# Nanobody against ribosomal protein L24 (Agaricomycotina)

Target sequence: MSSPLSKELRSKHTTRSLPIRKDDEVLIVRGKYKGREGKVTQVYRKKWVIHVERVHVEKSNAATVPVGIHPSNVVITNLKLDSDRRAILERKGSKESAKTEKKESGDVEMVE

Starting nanobody, numbered sequentially along the chain: QVKLQESGGGLVQPGGSLRLSCASSVPVSSLIRMGWYRQAPGKQRELVAGISESGGPTYADSVKGRFTISRDDAKNTVFLQMNSLTTEDTAVYYCNAYEYEDDELDEYWGQGTQVTVSS

Computed backbone of the complex, before any changes:
Amino acid sequence: MSSPLSKELRSKHTTRSLPIRKDDEVLIVRGKYKGREGKVTQVYRKKWVIHVERVHVEKSNAATVPVGIHPSNVVITNLKLDSDRRAILERKGSKESAKTEKKESGDVEMVE
Amino acid sequence: QVKLQESGGGLVQPGGSLRLSCASSVPVSSLIRMGWYRQAPGKQRELVAGISESGGPTYADSVKGRFTISRDDAKNTVFLQMNSLTTEDTAVYYCNAYEYEDDELDEYWGQGTQVTVSS
């Protein structure tokens, strides 16, 4: 259950997406709540939705409830880092570097 | 490339007010979100307020009720009205914006404007 990273985070960590976690910061980029940002407060992997801080709907009785947001409709703008997450990012960065090094042994790196 | 230019910072007495402006080099209607962050000496940058493409505002708890963010599409400008200022509001205030195009989210920052609340 993954969400894309912002362009800046993609460059910094050499990866395009990560499994979304509670306390990551996201921006909603599609749907009714497009343009809203906030911290992820809940991840419901079974239902394939997240809840985002301050993103609620008002019911007819004036009560507010959290809105379920699909992870494909958000972009991660800031990562909550812990030791496990840093290890994942380092491994993904190493894999990408090793791929580039293997290509370099017999070829020049292709540039877009 | 989106360029952001802040203005309106300065020195003000406690209890006073300031209005910050952030002018955008592109139509603000083409930016999915604009907002304000601040950074006090020795502290991490923190969200102050944001305004979405649809005009829905968001505020940090520490400024809710005192600050108001607004958007003027005709002027390509976002404003932050800051009332009832205290010395704890002293910081460099940064405008930021997000552009979302072709499934890529890009982030832009202004250079910052100093706000100092002091008697």

All structures and rankings on this page are calculated, and no binding has been measured.

## 1. E104W

The mutation E104W, in CDR3, ranks level with the baseline. In the starting design, the binder's E104 only grazes K7 and R10, two positively charged residues on a helix of the target. The new tryptophan lies firmly against both, so the mutant trades a small acidic side chain for a large aromatic one with more contact. The contacts don't explain why this brings no predicted gain. The baseline keeps E104.

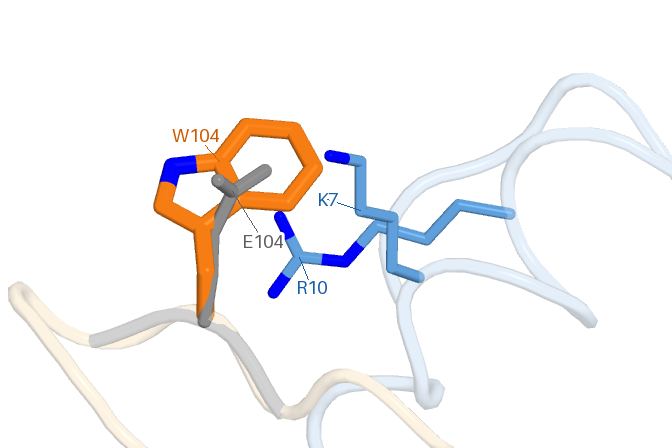
Close-up of E104W, with the old side chain in gray, the new one in orange and the target's K7 and R10 in blue. The close-ups each come from a single predicted structure, whose polar contacts are dashed; the text counts only contacts that most of the models share.

## 2. S52W

S52W, in CDR2, also leaves the predicted ranking essentially unchanged. The binder's S52 sits against G35 of the target, in a stretch that runs from K34 to E37. Tryptophan keeps that contact and reaches R36 as well. Next door, however, the binder's E53 loses its salt bridge with the target's K34. The extra surface may simply be offset by the lost charge pair. S52 stays in the baseline.

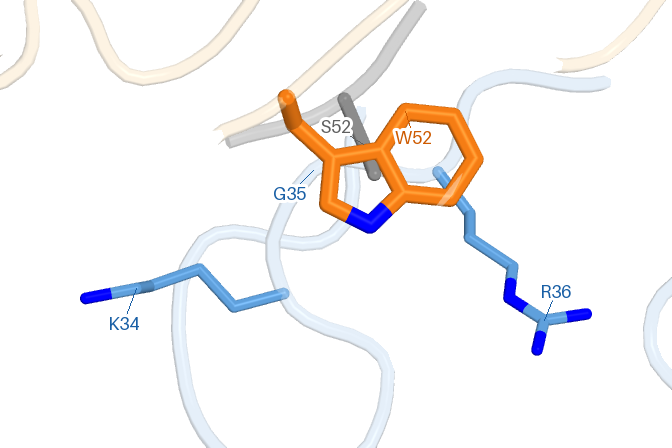
Close-up of S52W with the target's K34, G35 and R36.

## 3. E104L

With E104L, the mutant ranks higher than the baseline, by a plain margin. Leucine settles against the target's K7 and R10, where the glutamate made only light contact. Elsewhere, the binder's L47 now touches the target's E37, and D106 touches K7 in addition to its salt bridge there.

Tryptophan at this position reaches the same two target residues without the predicted gain, so contact alone is not the explanation. Leucine's smaller size may let it cover the uncharged parts of these long side chains at less cost. E104L is carried forward, and L104 is part of the new baseline.

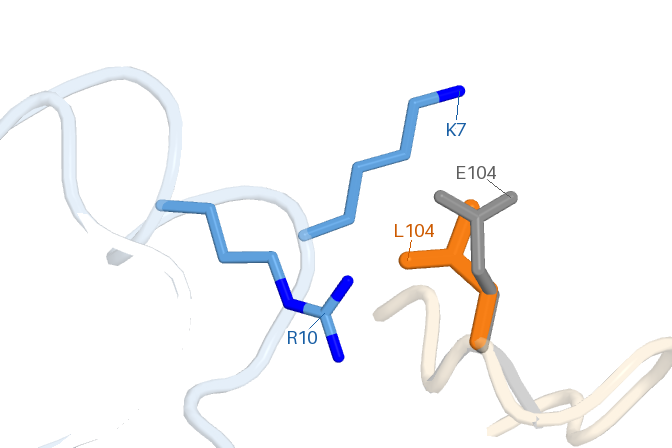
Close-up of E104L with the target's K7 and R10.

## 4. Y98D + Y100N

The double mutant Y98D + Y100N, both in CDR3, is predicted to bind far worse than the baseline. In the baseline, the binder's Y98 lies on L27 and T77 of the target, while Y100 covers V29 and hydrogen-bonds to R30. The mutant has no reliably modelled placement, so its new contacts can't be read.

A likely reason is that small polar or charged side chains can't replace two aromatic rings over L27 and V29. The two mutations are not separated, so neither can be blamed alone. Both tyrosines remain.

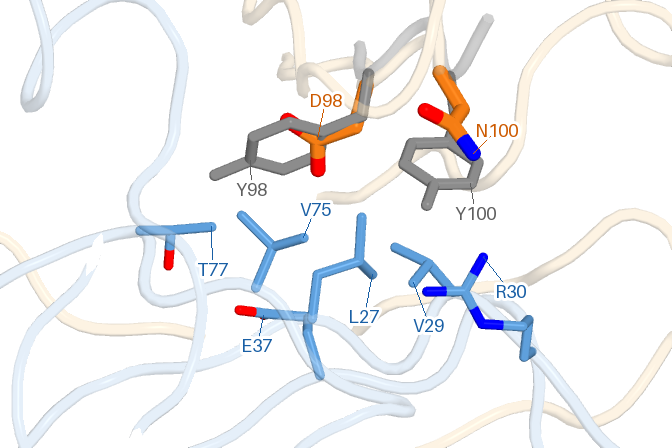
Close-up of Y98D + Y100N with the target's L27, V29, R30, E37, V75 and T77.

## 5. L105V

L105V, in CDR3, comes out behind the baseline in the prediction, by a plain margin. The binder's L105 nestles against S6, L27 and V75 of the target, and its backbone hydrogen-bonds to the backbone of K7. Valine keeps every one of these contacts. Around it, the binder's Y98 gains a contact with the target's E37 and L47 loses one.

Since the direct contacts are the same in kind, the likeliest difference is size: valine is shorter and probably fills the space beside L27 and V75 less well. L105 stays.

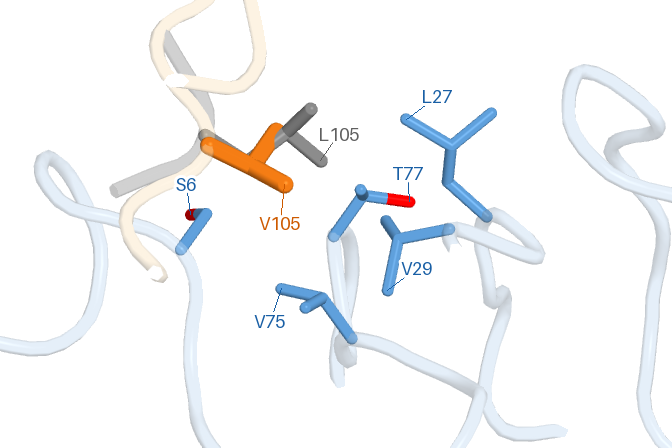
Close-up of L105V with the target's S6, L27, V29, V75 and T77.

## 6. R33P + Y100D

R33P, in CDR1, combined with Y100D, in CDR3, gives a far poorer predicted binder. The binder's R33 does several jobs in the baseline: it forms a salt bridge with the target's E37, hydrogen-bonds to the backbone of G35 and rests on L27. Y100 covers V29 and hydrogen-bonds to R30.

The model finds no dependable placement for this mutant, so its contacts can't be compared. Proline has no charge with which to pair with E37, which may contribute, but the effects of the two mutations can't be told apart. The baseline is unchanged.

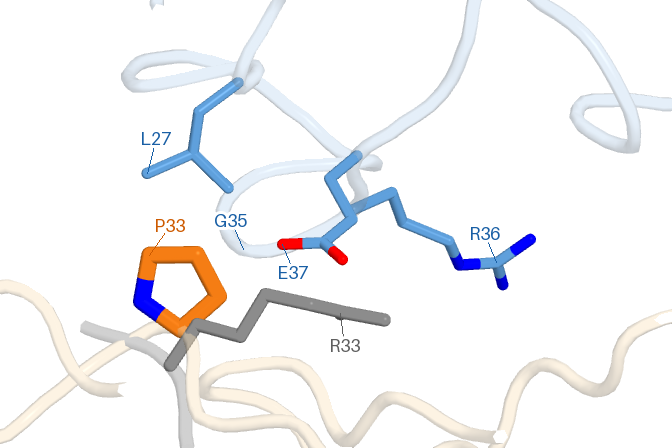
Close-up of R33P, laid onto the earlier design's pose, with the target's L27, G35, R36 and E37.

## 7. Y59H + E107T

The pair Y59H, in CDR2, and E107T, in CDR3, is predicted to bind better than the baseline, by a plain margin. The binder's residue 59 lightly touches the target's R54 both before and after the change. At 107, the baseline glutamate sits near the target's E8, an unfavorable meeting of two negative charges. Threonine removes that clash and lightly touches S6 and E8.

Relief of this repulsion is a reasonable explanation, though the mutations were not tested apart and histidine's share is unknown. Both are carried forward, so the baseline now has H59 and T107.

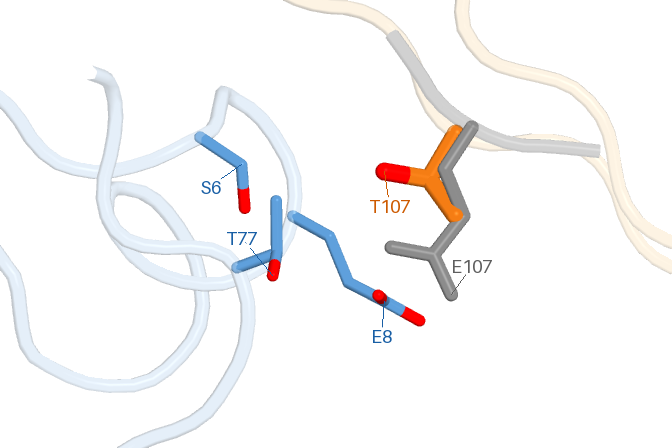
Close-up of E107T with the target's S6, E8 and T77.

## 8. G50M

G50M, in CDR2, ranks far lower than the baseline. The binder's G50 has no side chain and just brushes the target's E37. Methionine presses against E37, but neighboring contacts suffer: the binder's R33 and L47 no longer rest on E37, and E53 loses its salt bridge with K34. A new hydrogen bond from S54 to the backbone of K34 and a contact between D106 and K7 don't make up for this in the prediction.

The added bulk probably disturbs a tightly fitted spot. G50 stays.

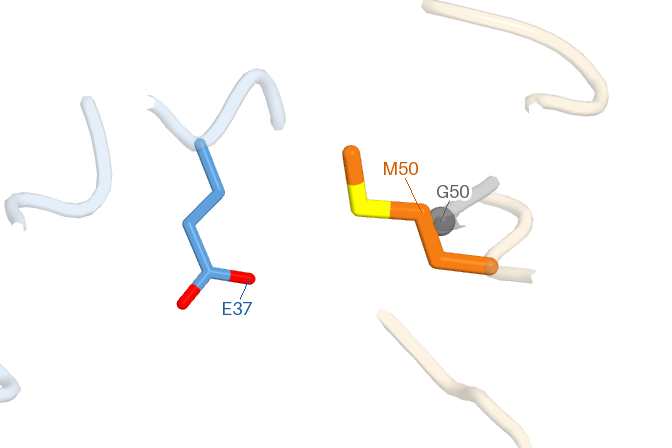
Close-up of G50M with the target's E37.

## 9. Y98A + L104Y

Y98A + L104Y, two CDR3 mutations, make a mutant that is predicted to bind far more weakly than the baseline. At 98, alanine keeps only a faint touch on the target's L27 and loses T77. At 104, tyrosine still covers K7 and R10, as leucine did. The binder's I32, in CDR1, also drops its contact with L27.

The loss of the large ring at 98 is a plausible cause, because less of L27 is covered. Even so, the pair doesn't isolate it from the change at 104. Y98 and L104 both stay in the baseline.

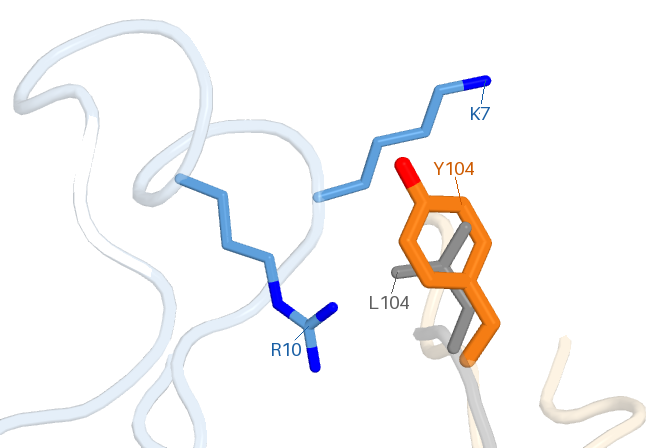
Close-up of L104Y with the target's K7 and R10.

## 10. G50V

The mutant G50V is a poorer predicted binder than the baseline, by a plain margin. Valine lies against the target's E37, which glycine merely brushes. The binder's S52 and S54 gain hydrogen bonds to the backbone of G35 and K34, respectively, and I32 now touches G35. Against that, L47 loses its contact with E37, and the salt bridge between the binder's E53 and the target's K34 disappears.

As with methionine, a side chain where there was none may crowd this spot. G50 is kept.

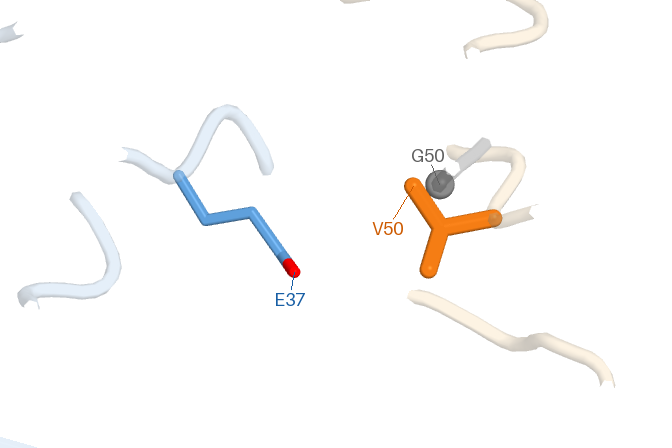
Close-up of G50V with the target's E37.

## 11. G50Y

G50Y ranks lower than the baseline, again plainly. Here the new side chain rests on the target's R36 rather than on E37. The binder's Y37, a framework residue, gains a hydrogen bond to E37, and D106 gains a contact with K7, but the salt bridge between E53 and K34 is lost once more.

Tyrosine can make polar contacts that methionine and valine can't, yet it doesn't rescue the position, which is consistent with size being the problem. The baseline still has G50.

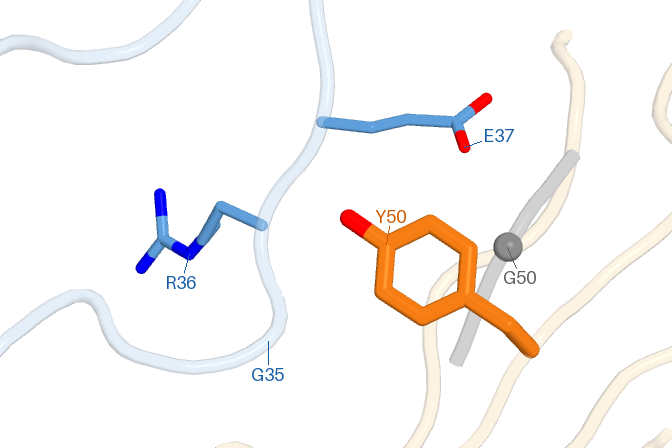
Close-up of G50Y with the target's G35, R36 and E37.

## 12. S52N

S52N, in CDR2, comes out even with the baseline in the prediction. Both side chains lie against the target's G35, and asparagine adds a hydrogen bond to the backbone of K34. The contacts don't show why this extra bond fails to help. The serine remains in the baseline.

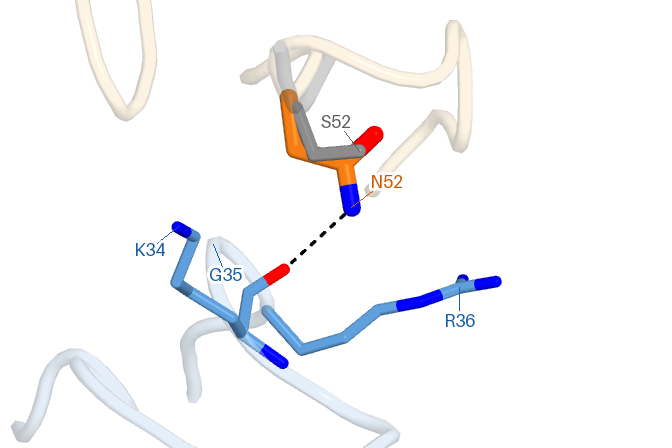
Close-up of S52N with the target's K34, G35 and R36.

## 13. T58Y

T58Y, in CDR2, is predicted to bind more tightly than the baseline, by a plain margin. The binder's T58 touches only R54 of the target. Tyrosine leaves R54 and covers R36 and E37, with hydrogen bonds to E37 and to the backbone of G35.

The surroundings shift too. The binder's Y37 gains a hydrogen bond to E37 and S52 one to the backbone of K34, while the salt bridge between E53 and K34 is lost. Tyrosine probably suits this site because it joins a broad ring to a polar hydroxyl group. T58Y is carried forward, putting Y58 in the baseline.

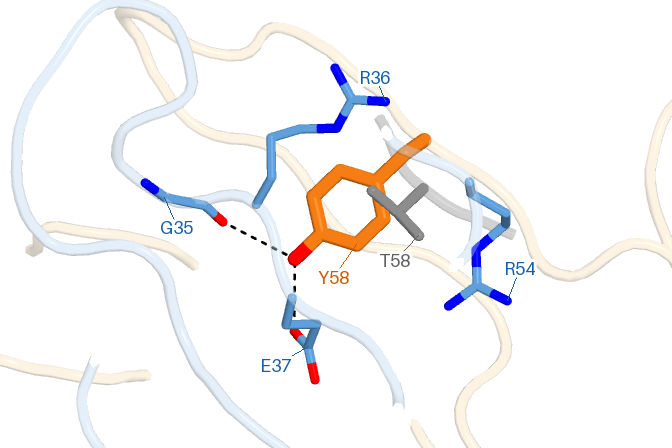
Close-up of T58Y with the target's G35, R36, E37 and R54.

## 14. I32T + G55S

I32T, in CDR1, together with G55S, in CDR2, ranks level with the baseline. The binder's I32 touches L27, V29 and K34 of the target; threonine keeps only K34. At 55, the backbone-to-backbone hydrogen bond with K34 gives way to one from the serine side chain to the same backbone. Serine also touches Y33 and R36, and the backbone hydrogen bond from 55 to R36 survives.

Losses at 32 may be balanced by gains at 55, but the pair can't show this. Neither mutation is kept.

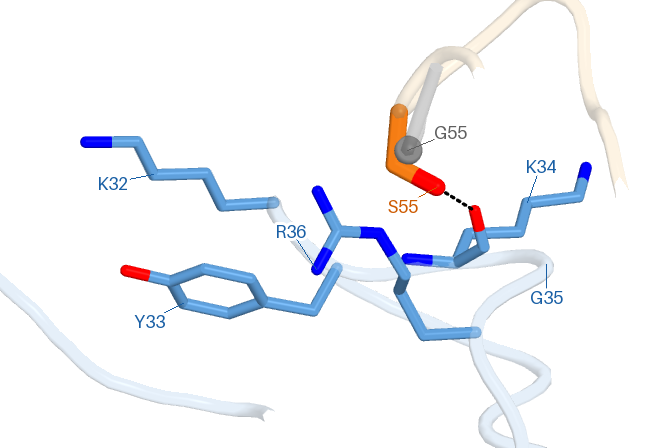
Close-up of G55S with the target's K32, Y33, K34, G35 and R36.

## 15. S52T

S52T makes no real difference to the predicted ranking. Threonine still touches the target's G35 and adds R36, but gives up serine's hydrogen bond to the backbone of K34. The binder's E53 regains its salt bridge with K34, whereas G55 loses its backbone hydrogen bonds to K34 and R36. These gains and losses may roughly cancel. S52 stays.

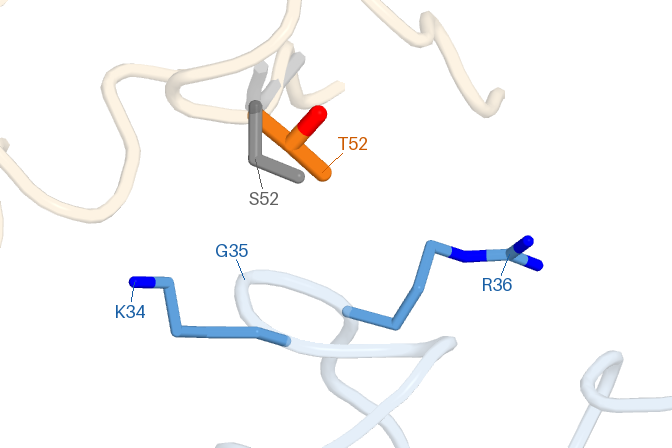
Close-up of S52T with the target's K34, G35 and R36.

## 16. Y58N + D106Q

Y58N, in CDR2, with D106Q, in CDR3, comes out far behind the baseline in the prediction. Asparagine at 58 keeps contact with the target's R36 but loses everything tyrosine made with G35 and E37. At 106, glutamine hydrogen-bonds to K7 in place of aspartate's salt bridge. Farther away, the binder's Y100 loses its hydrogen bond to R30.

A smaller side chain at 58 and a missing negative charge at 106 could both matter, and the mutant doesn't divide the loss between them. The baseline holds.

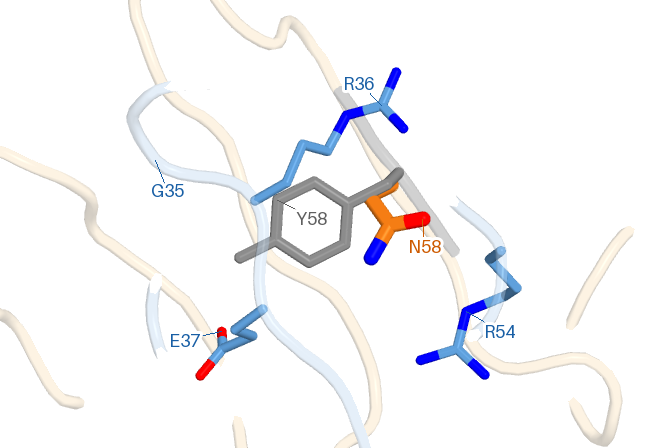
Close-up of Y58N with the target's G35, R36, E37 and R54.

## 17. Y58R

Y58R is predicted to bind worse than the baseline, by a plain margin. Arginine still touches the target's R36, but now sets one positive charge near another. Tyrosine's hydrogen bonds to E37 and to the backbone of G35 are gone, as are those from the binder's Y37 to E37 and from S52 to the backbone of K34. Repulsion from R36 is a likely part of the cost. Y58 stays.

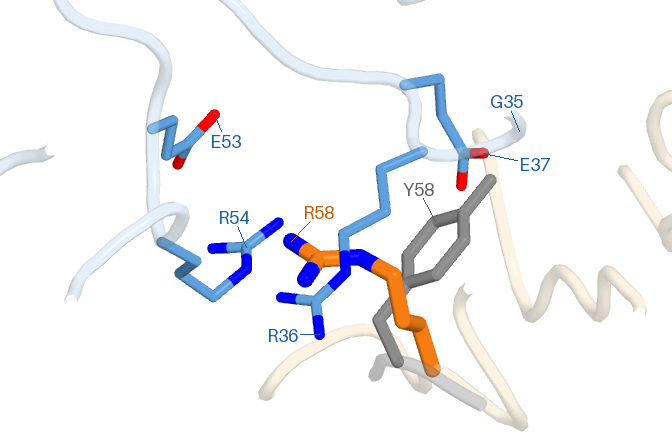
Close-up of Y58R with the target's G35, R36, E37 and R54 and the binder's own E53.

## Final design

The best design overall is the T58Y mutant, which carries E104L, Y59H, E107T and T58Y. It ranks far higher than the starting nanobody, and its interface is modelled with confidence.

Final sequence: QVKLQESGGGLVQPGGSLRLSCASSVPVSSLIRMGWYRQAPGKQRELVAGISESGGPYHADSVKGRFTISRDDAKNTVFLQMNSLTTEDTAVYYCNAYEYEDDLLDTYWGQGTQVTVSS

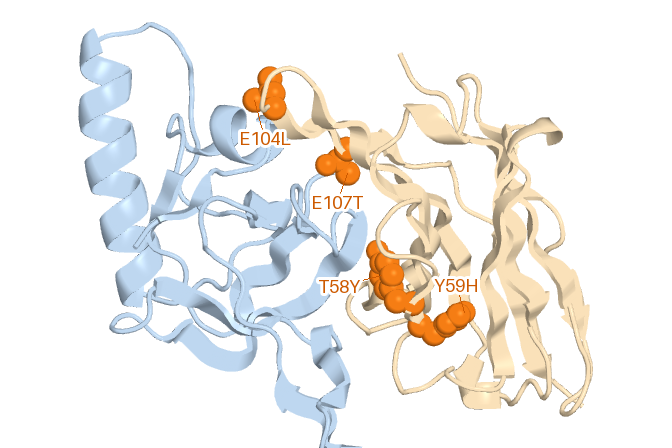
The whole final complex, with the target in pale blue, the binder in pale orange and the side chains that differ from the start as orange spheres.

## What this target wants from a binder

The predictions favor a CDR3 that offers greasy and aromatic side chains to the target's L27, V29, V75 and T77. L105 does better than the shorter valine. Y98 and Y100 fill similar roles, and every mutant that replaces either one falls far behind, though always alongside a second mutation. At 104, near K7 and R10, leucine is favored over glutamate; tryptophan brings no gain over glutamate, and tyrosine was tried only with Y98A.

Charge should complement the target. In the final model, the binder's R33 pairs with E37, D103 with R30 and D106 with K7. Changes at 33 and 106 coincide with large predicted losses, but only in double mutants, and D103 is untested. A negative charge facing E8 is best avoided: replacing E107 with threonine accompanies a gain, shared with Y59H. A positive charge at 58, beside R36, is also disfavored.

In CDR2, position 58 favors tyrosine, which can both cover R36 and E37 and hydrogen-bond. Position 50 favors glycine, since methionine, valine and tyrosine all rank lower. Position 52 is tolerant: tryptophan, asparagine and threonine each leave the ranking about where it was, so it offers little predicted leverage by itself.